The target is a STAS/SEC14 domain-containing protein from Sphingomonadales, and the sequence used here may represent a single domain of it.

Target sequence: MFEITVDHERRLLRIVMHGFWDTEIMTAYSKAVREKLGELQRTVGCGYILINMVDYPIQSKEVAEGHAANLRIVKGRGEARVALVMQSALSKLQAARVAFDTGHSTFHSEAEALAWLFPEPRPPE

Starting binder, a 67-residue minibinder: HEEEEEETEEERLRRKLELGMKILIETRKFLIDVIKSGEASEEELEEAIEELKEYVENVKKLKKKLQ

Folding the sequences together gives this model.
């Protein structure tokens, strides 16, 4: 399943994915993401996408290719930075093979991904 | 006013098992192809193999629940 959160203040689309997906879930996800991304783009713009895949195991080829296709569409629009949070070696290998050309960055934790998306100015000492 | 048919717990678990078996079979084929291609380091392969072993055990547990 998935959860999608729109953060208008940060112009961020935050996505959490978990479990094994069939094609019906993948189709519903692609539709829901398109709707939420469109909503954010029409209001304040979407500059940032975070996809938390910590509890998202390796998927079928069809689902993995669907995610890669979605990420290619995002890259083609050109403005959002995309951070994936992945901990599974299998999932990392799958993403490397099917989504290597999508321009995303991969992180071990959501905290690291958020720091990359929203770097803090270095405080003076 | 037709109600949507609600899935029983057994039907849900069987569907989950079917999907899990499909993904397990595909993952085994995928990992073999990764080994043949040489695209993964020895460390990456060791981690991936260990994860695959865990998936096999999880599928076995689910299969036992339904037998």

The target's site combines loops and helices. Phe20, Ile58, Leu90 and Leu93 supply hydrophobic surface, bordered by polar residues that include Asp22, the Gln59 to Glu62 stretch, Ser88, Gln94 and Arg97. The binder meets it with two helices and their connecting loop. All structures and outcomes here are computed predictions, with no measured affinity behind them. Each mutant is made from and compared with the reference, the best design up to that point.

## Mutant 1: His1Ser/Phe30Leu

Binder His1 has no lasting contact with the target, while Phe30, in the first helix, lies against target Ile58, Leu93, Gln94 and Arg97. The pair of replacements is predicted to be advantageous, and the mutant becomes the reference. Leu30 keeps only Gln94 and Arg97, but binder Leu31 now reaches target Leu90. A smaller hydrophobic side chain may let the helix settle more closely, although a contribution from Ser1, which makes no steady contact, cannot be excluded.

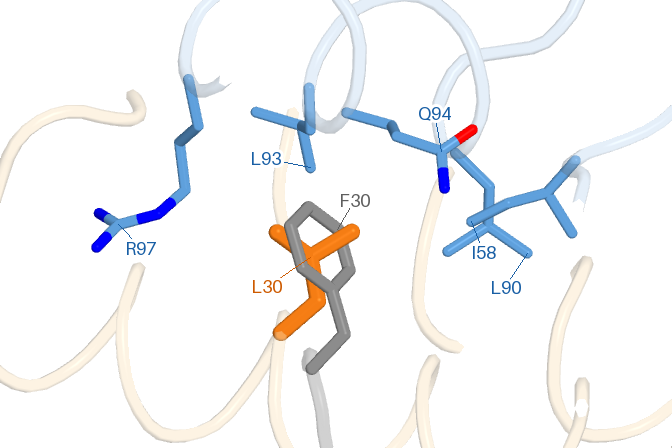
Phe30Leu near target Ile58, Leu90, Leu93, Gln94 and Arg97, with the old side chain gray, the new one orange and target residues blue. In every panel, a dashed line is a polar contact in that particular model; a bond that most other predictions lack is treated as absent in the text.

## Mutant 2: Lys29Glu/Glu57Lys

These replacements reverse a charge in each binder helix, at positions that do not engage the target. Both are predicted to be tolerated, without gain, and the reference stays. The new residues also stay clear of the target, and net charge is unchanged.

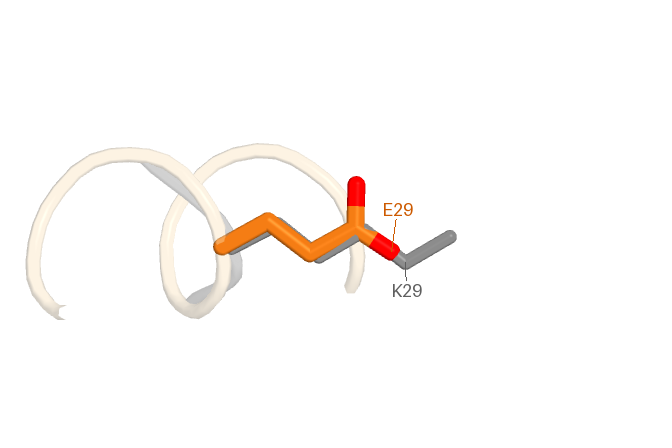
Lys29Glu, with no target residue close enough to draw.

## Mutant 3: Val34Asp/Glu47Tyr

Binder Val34 rests against target Leu93, and Glu47, in the second helix, grazes target Ala89. The prediction is that this combination is damaging. Asp34 only skims Leu93 and Arg97, Tyr47 remains marginal, and the salt bridge to target Arg97 passes from binder Glu39 to Asp33. A carboxylate is a poor partner for leucine, which makes position 34 the likelier cause.

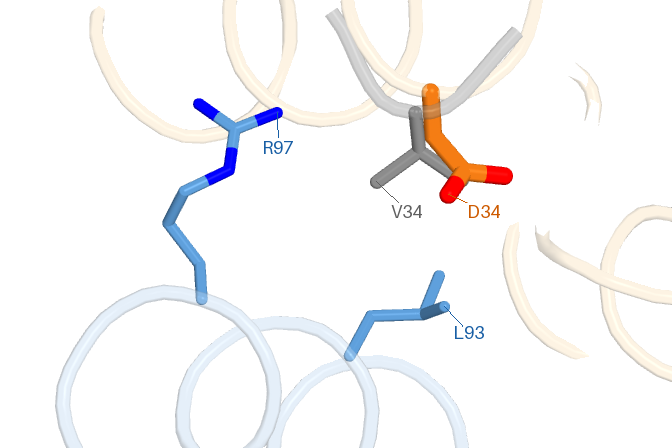
Val34Asp beside target Leu93 and Arg97.

## Mutant 4: Ala40Ile/Tyr55Lys

Ala40, in the binder's connecting loop, just reaches target Leu93, while Tyr55, in the second helix, lies against target Phe20. Together the replacements are predicted to be damaging. Ile40 makes fuller contact with Leu93, but Lys55 meets target Leu90 instead of Phe20. Binder Ile23 loses target Gln59 and Ser60, and binder Lys22 loses its salt bridge to target Glu62. Removing the aromatic partner of Phe20 may let the binder shift, though the added bulk in the loop could also contribute.

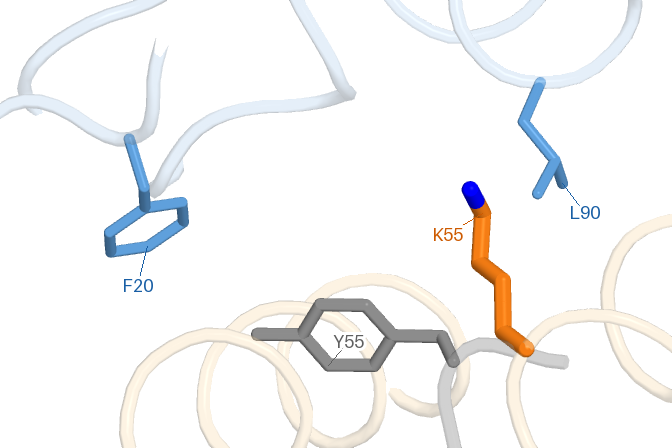
Tyr55Lys with target Phe20 and Leu90.

## Mutant 5: Ile23Ala/Glu44Ala

Binder Ile23 nestles among target Phe20, Ile58, Gln59 and Ser60, whereas Glu44 only brushes target Ala89. This mutant is predicted to be severely damaging. Ala23 touches Phe20 and Pro57, and Ala44 grazes Leu93. Binder Glu26 loses its hydrogen bond to the backbone of target Lys61, and contacts with target Glu62 and Arg97 are also lost. A methyl group probably cannot fill the space that isoleucine occupies, so the first helix slips.

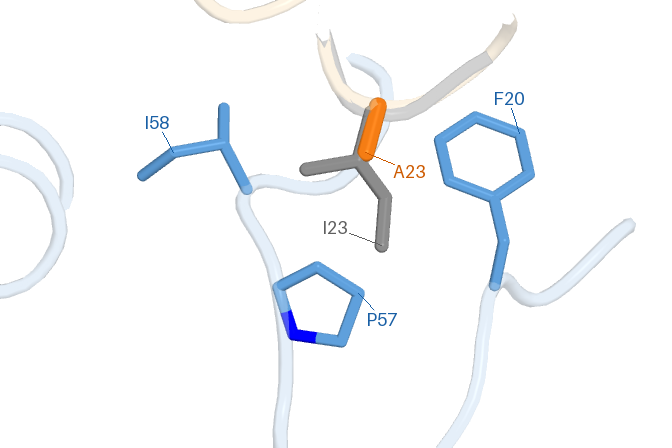
Ile23Ala near target Phe20, Pro57 and Ile58, with the old binder superposed on the new pose.

## Mutant 6: Glu47Thr/Glu51Phe

Binder Glu47 has only a glancing contact with target Ala89. Glu51 sits against target Ser88, Ala89 and Leu90, hydrogen bonding to the serine and to the backbone of the other two. Replacing both glutamates is predicted to be highly damaging. No reliable binding arrangement emerges, so new contacts cannot be assigned. Glu51 appears to cap the start of a target helix, accepting hydrogen bonds from exposed backbone amides, a role phenylalanine cannot fill.

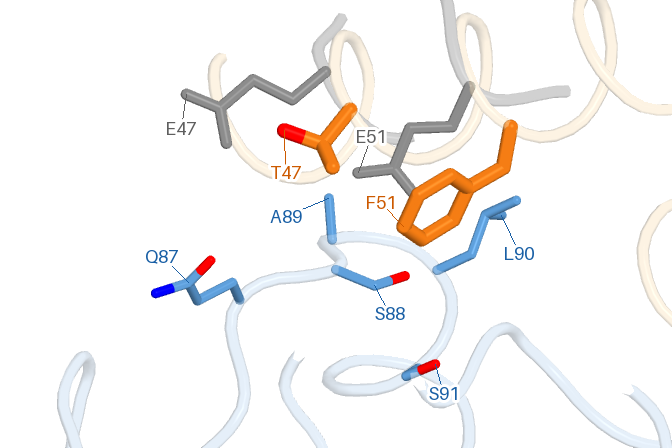
Glu51Phe and Glu47Thr, placed on the earlier design's pose, with target Gln87, Ser88, Ala89, Leu90 and Ser91.

## Mutant 7: Lys22Phe/Leu52Tyr

In the reference, binder Lys22 forms a salt bridge with target Glu62, and Leu52 lightly touches target Leu90. A damaging effect is predicted. Phe22 contacts target Phe20, while Tyr52 remains at the fringe of Leu90. Binder Ile23 loses target Gln59 and Ser60, and binder Glu26 loses its backbone hydrogen bond. Either new ring might draw the binder away from this part of the site.

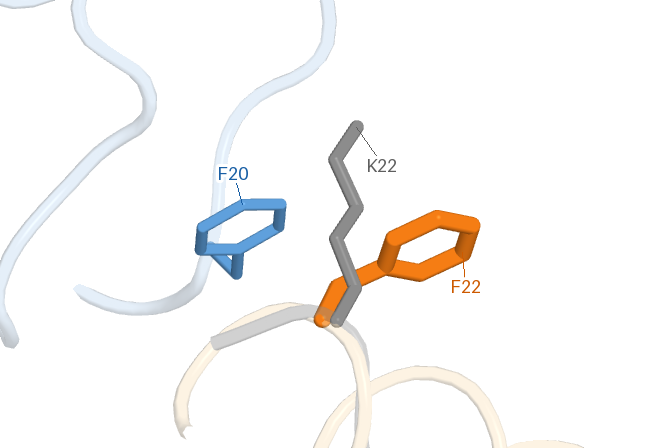
Lys22Phe beside target Phe20, with the old binder superposed on the new pose.

## Mutant 8: Leu31Tyr/Glu51Val

Binder Leu31 lies against target Leu90, and Glu51 hydrogen bonds to the target's Ser88 to Leu90 segment. The replacements are predicted to be strongly damaging. Tyr31 scarcely reaches Leu90, and Val51 touches it without any hydrogen bonds. Binder Lys22, Glu26 and Thr27 also lose interactions. The missing carboxylate is a plausible cause, as in mutant 6, though tyrosine may also fit poorly at position 31.

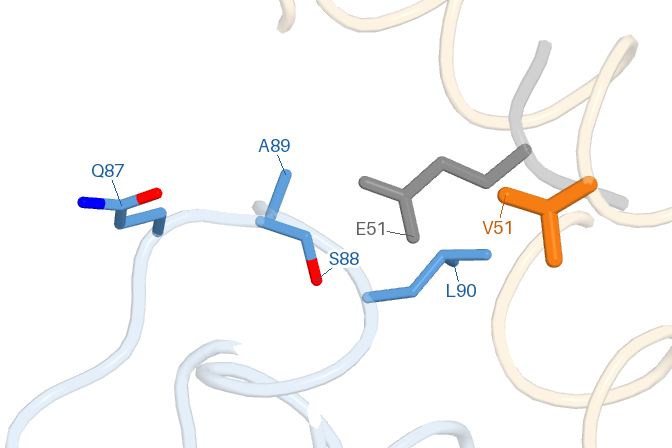
Glu51Val with target Gln87, Ser88, Ala89 and Leu90.

## Mutant 9: Leu30Ala/Glu51Asn

Binder Leu30 contacts target Gln94 and Arg97, and Glu51 again starts from its hydrogen bonds to Ser88, Ala89 and Leu90. This pair is predicted to be very damaging, and the model finds no dependable placement for the binder. Asparagine is polar but shorter and uncharged, suggesting that polarity alone is insufficient at position 51. The loss of hydrophobic bulk at position 30 may share the blame.

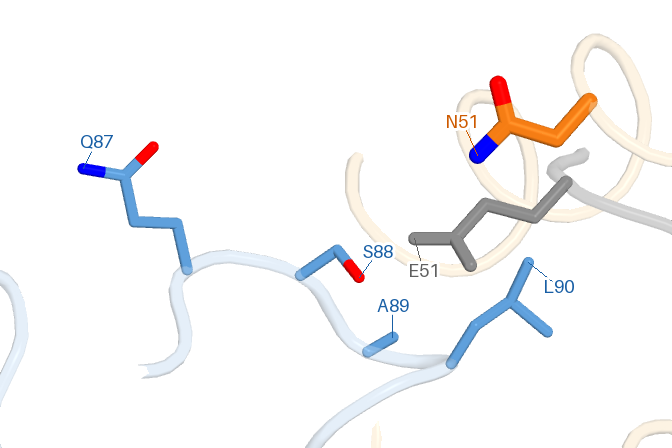
Glu51Asn with target Gln87, Ser88, Ala89 and Leu90.

## Mutant 10: Glu4Arg/Gly20Gln

Neither Glu4, in the binder's N-terminal loop, nor Gly20, in its first helix, makes steady contact with the target. The combination is predicted to be advantageous, and it is carried forward as the new reference. Binder Gln20 now lies against target Phe20, while Arg4 stays out of the interface. Glutamine adds contact surface and favors a helix more than glycine does, which may explain the gain, although it is not tested alone. Binder Lys22 loses its salt bridge to target Glu62, so that pairing seems dispensable.

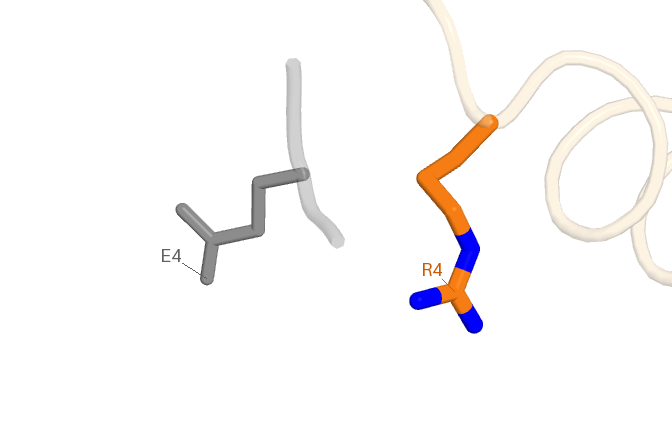
Glu4Arg, with the old binder superposed on the new pose and no target residue near enough to draw.

## Mutant 11: Glu42Asp/Glu47Lys

In the binder's second helix, Glu42 is free of the target and Glu47 grazes target Ala89. The mutant is predicted to be tolerated but no better, so the reference stands. Asp42 stays free and Lys47 remains marginal. Position 47 seems indifferent to charge, which strengthens the case against the accompanying replacements in mutants 3 and 6.

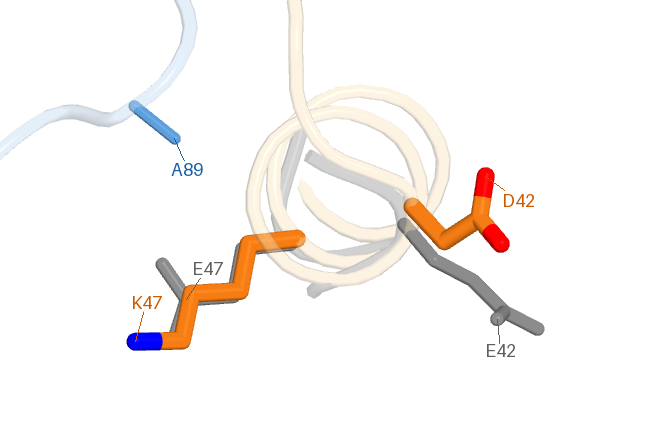
Glu47Lys and Glu42Asp, with target Ala89.

## Mutant 12: Glu2Val/Glu42Asp

Binder Glu2, near the N-terminus, and Glu42 both lie outside the interface. Their replacement is predicted to be neutral and is not kept. Neither Val2 nor Asp42 finds a partner on the target.

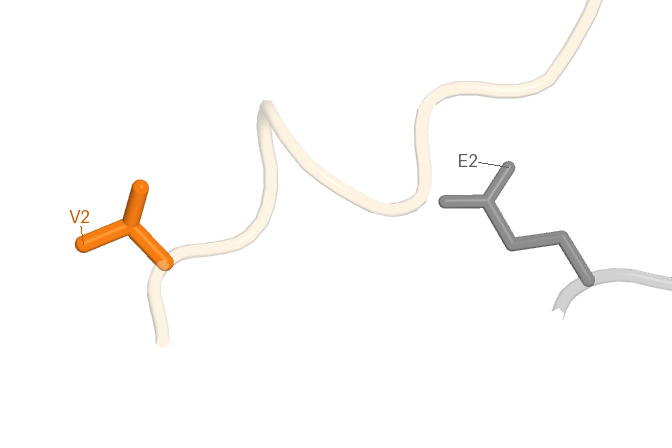
Glu2Val, with the old binder superposed on the new pose and no target residue in range.

## Mutant 13: Glu2Val/Ile25Ala

Here the replacement of Glu2 accompanies that of Ile25, a first-helix binder residue that likewise lacks a steady target contact. The predicted effect is negligible. Val2 and Ala25 make no lasting contacts, and position 25 presumably faces away from the site.

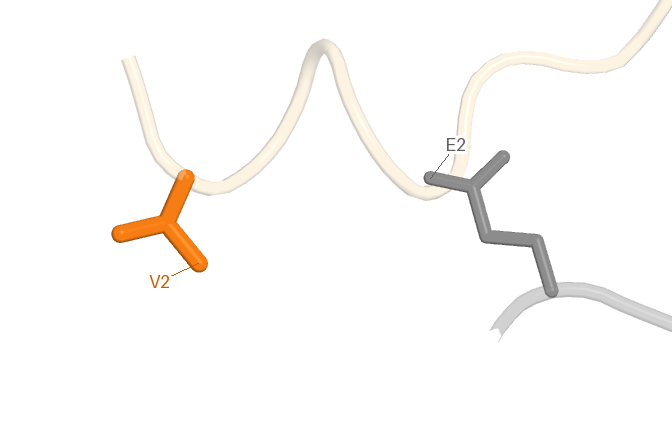
Glu2Val, with the old binder laid over the new pose and no target residue nearby.

## Mutant 14: Glu2Val/Lys61Ala

The binder's own Lys61 lies late in its second helix and, like Glu2, does not engage the target. Removing both charges is predicted to be tolerated, with no improvement. Val2 and Ala61 also remain outside the interface.

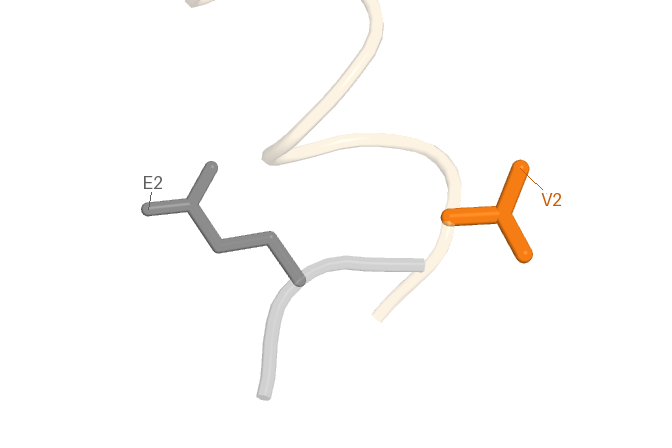
Glu2Val, shown with the old binder aligned to the new pose and no target residue within reach.

## Mutant 15: Ile49Lys/Lys61Ala

Binder Ile49 and Lys61 belong to the second helix, and neither holds a contact with the target. The prediction is again neutral. Lys49 and Ala61 gain no partners, suggesting that moving a positive charge between these positions matters little to the site.

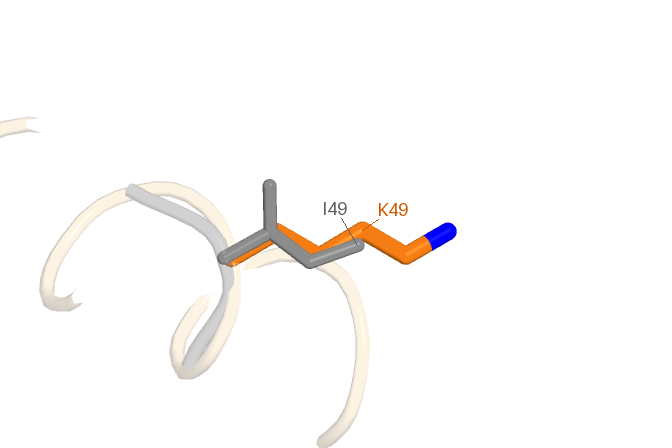
Ile49Lys, with no target residue close enough to show.

## Mutant 16: Ile25Ala/Glu44Met

Binder Ile25 makes no steady target contact, and Glu44 brushes target Ala89. The pair is predicted to be tolerated without benefit, leaving the reference in place. Ala25 stays clear, while Met44 settles against target Ala89 and Leu93. The added hydrophobic contact brings no evident gain, and the contacts do not explain why.

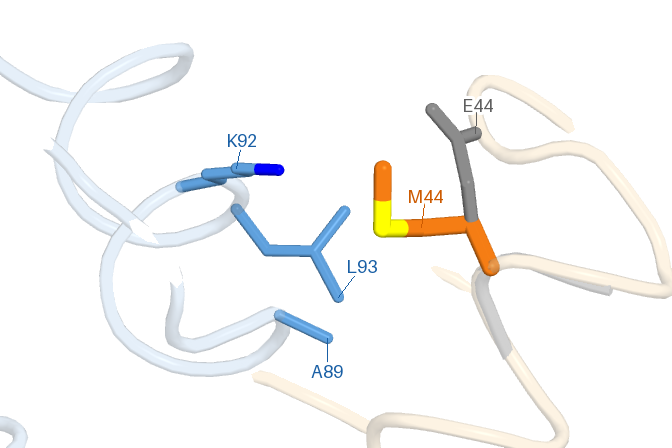
Glu44Met with target Ala89, Lys92 and Leu93.

## Mutant 17: Ile23Leu/Leu52Phe

Binder Ile23 fits among target Phe20, Ile58, Gln59 and Ser60, while Leu52 skims target Leu90. These replacements are predicted to be damaging. Leu23 touches Phe20 and Pro57, as Ala23 does, and Phe52 remains marginal. Binder Glu26 loses its hydrogen bond to the target Lys61 backbone, Gln20 leaves target Phe20, and Leu19 leaves target Asp22. Since leucine matches isoleucine in size, shape may be what counts, although an aromatic residue at position 52 also features in damaging mutant 7.

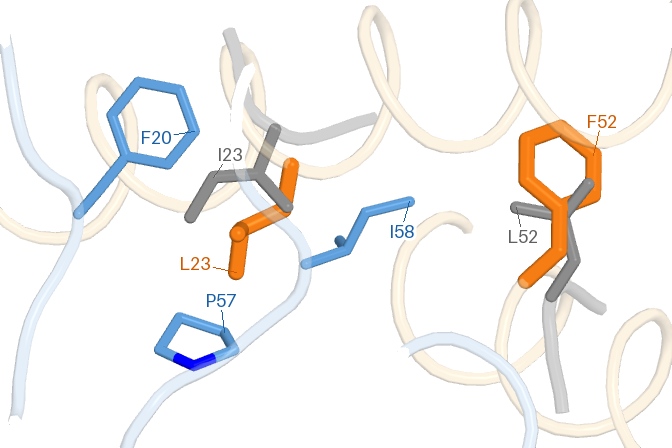
Ile23Leu and Leu52Phe with target Phe20, Pro57 and Ile58, the old binder superposed on the new pose.

## Mutant 18: Leu19Ala/Gln20Arg

Binder Leu19 contacts target Phe20 and Asp22, and binder Gln20 also lies against Phe20. The mutant is predicted to be tolerated, though it does not displace the reference. Ala19 loses its contacts, but Arg20 keeps Phe20. Binder Tyr55 reaches target Ile58 as Thr27 leaves it, and Glu26 adds contact with target Lys61. These adjustments may offset the loss of Leu19.

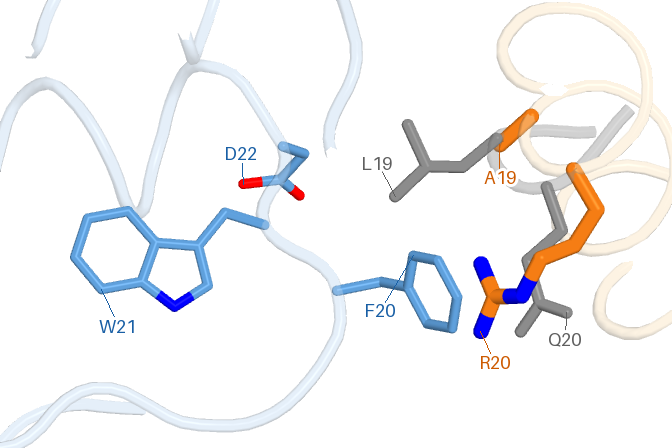
Leu19Ala and Gln20Arg with target Phe20, Trp21 and Asp22.

## Mutant 19: Glu26Asp/Asp33Ala

Binder Glu26 rests against target Ser60 and hydrogen bonds to the backbone of target Lys61, while Asp33 only grazes target Arg97. No appreciable change is predicted, and the reference is retained. Asp26 preserves both interactions and also lies against Lys61, Ala33 stays marginal, and binder Tyr55 reaches target Ile58. The shorter carboxylate apparently still spans the gap.

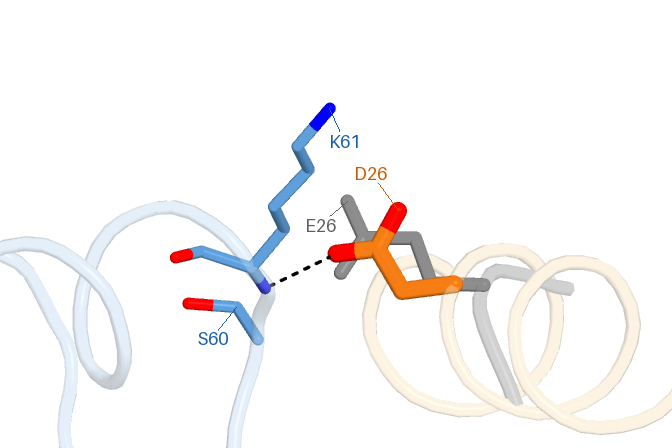
Glu26Asp with target Ser60 and Lys61.

## The resulting design

The best design overall is mutant 10, which carries His1Ser/Glu4Arg/Gly20Gln/Phe30Leu. It is predicted to improve on the starting binder, and its interface is modelled with confidence.

Final sequence: SEEREEETEEERLRRKLELQMKILIETRKLLIDVIKSGEASEEELEEAIEELKEYVENVKKLKKKLQ

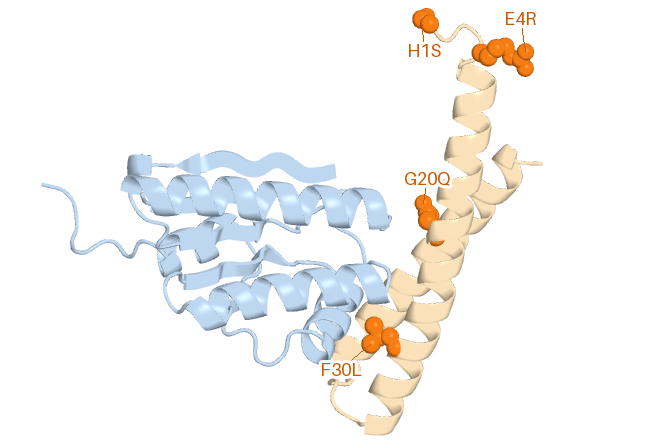
The whole final complex, with the target pale blue, the binder pale orange and side chains that differ from the start as orange spheres.

## What the target asks of a binder

The predictions favor two polar anchors with hydrophobic contact between them. One anchor is binder Glu51, hydrogen bonded to target Ser88 and the backbone of Ala89 and Leu90. Every mutant that replaces it fares much worse, although each carries a second replacement. The other is a carboxylate at binder position 26, either Glu or Asp, directed at the backbone of target Lys61.

Between and around these, the favored binder places Ile23 against target Phe20 and the Ile58 to Ser60 loop, and Thr27, Leu31 and Ala48 around target Leu90. Target Phe20 is further covered by Tyr55 and a long side chain, Gln or Arg, at binder position 20. Binder Leu30 meets target Gln94 and Arg97, and Val34 covers target Leu93. At the edges, binder Arg15 and Glu39 form salt bridges with target Asp22 and Arg97, respectively.

Binder positions 2, 25, 29, 33, 42, 44, 47, 49, 57 and 61 appear permissive, and Leu19 can be trimmed, at least alongside Arg20. Subject to the uncertainty of paired replacements, the predictions argue against giving up Glu51, shrinking or reshaping Ile23, placing an acid at position 34, exchanging Tyr55 for lysine, or adding aromatic bulk at position 52.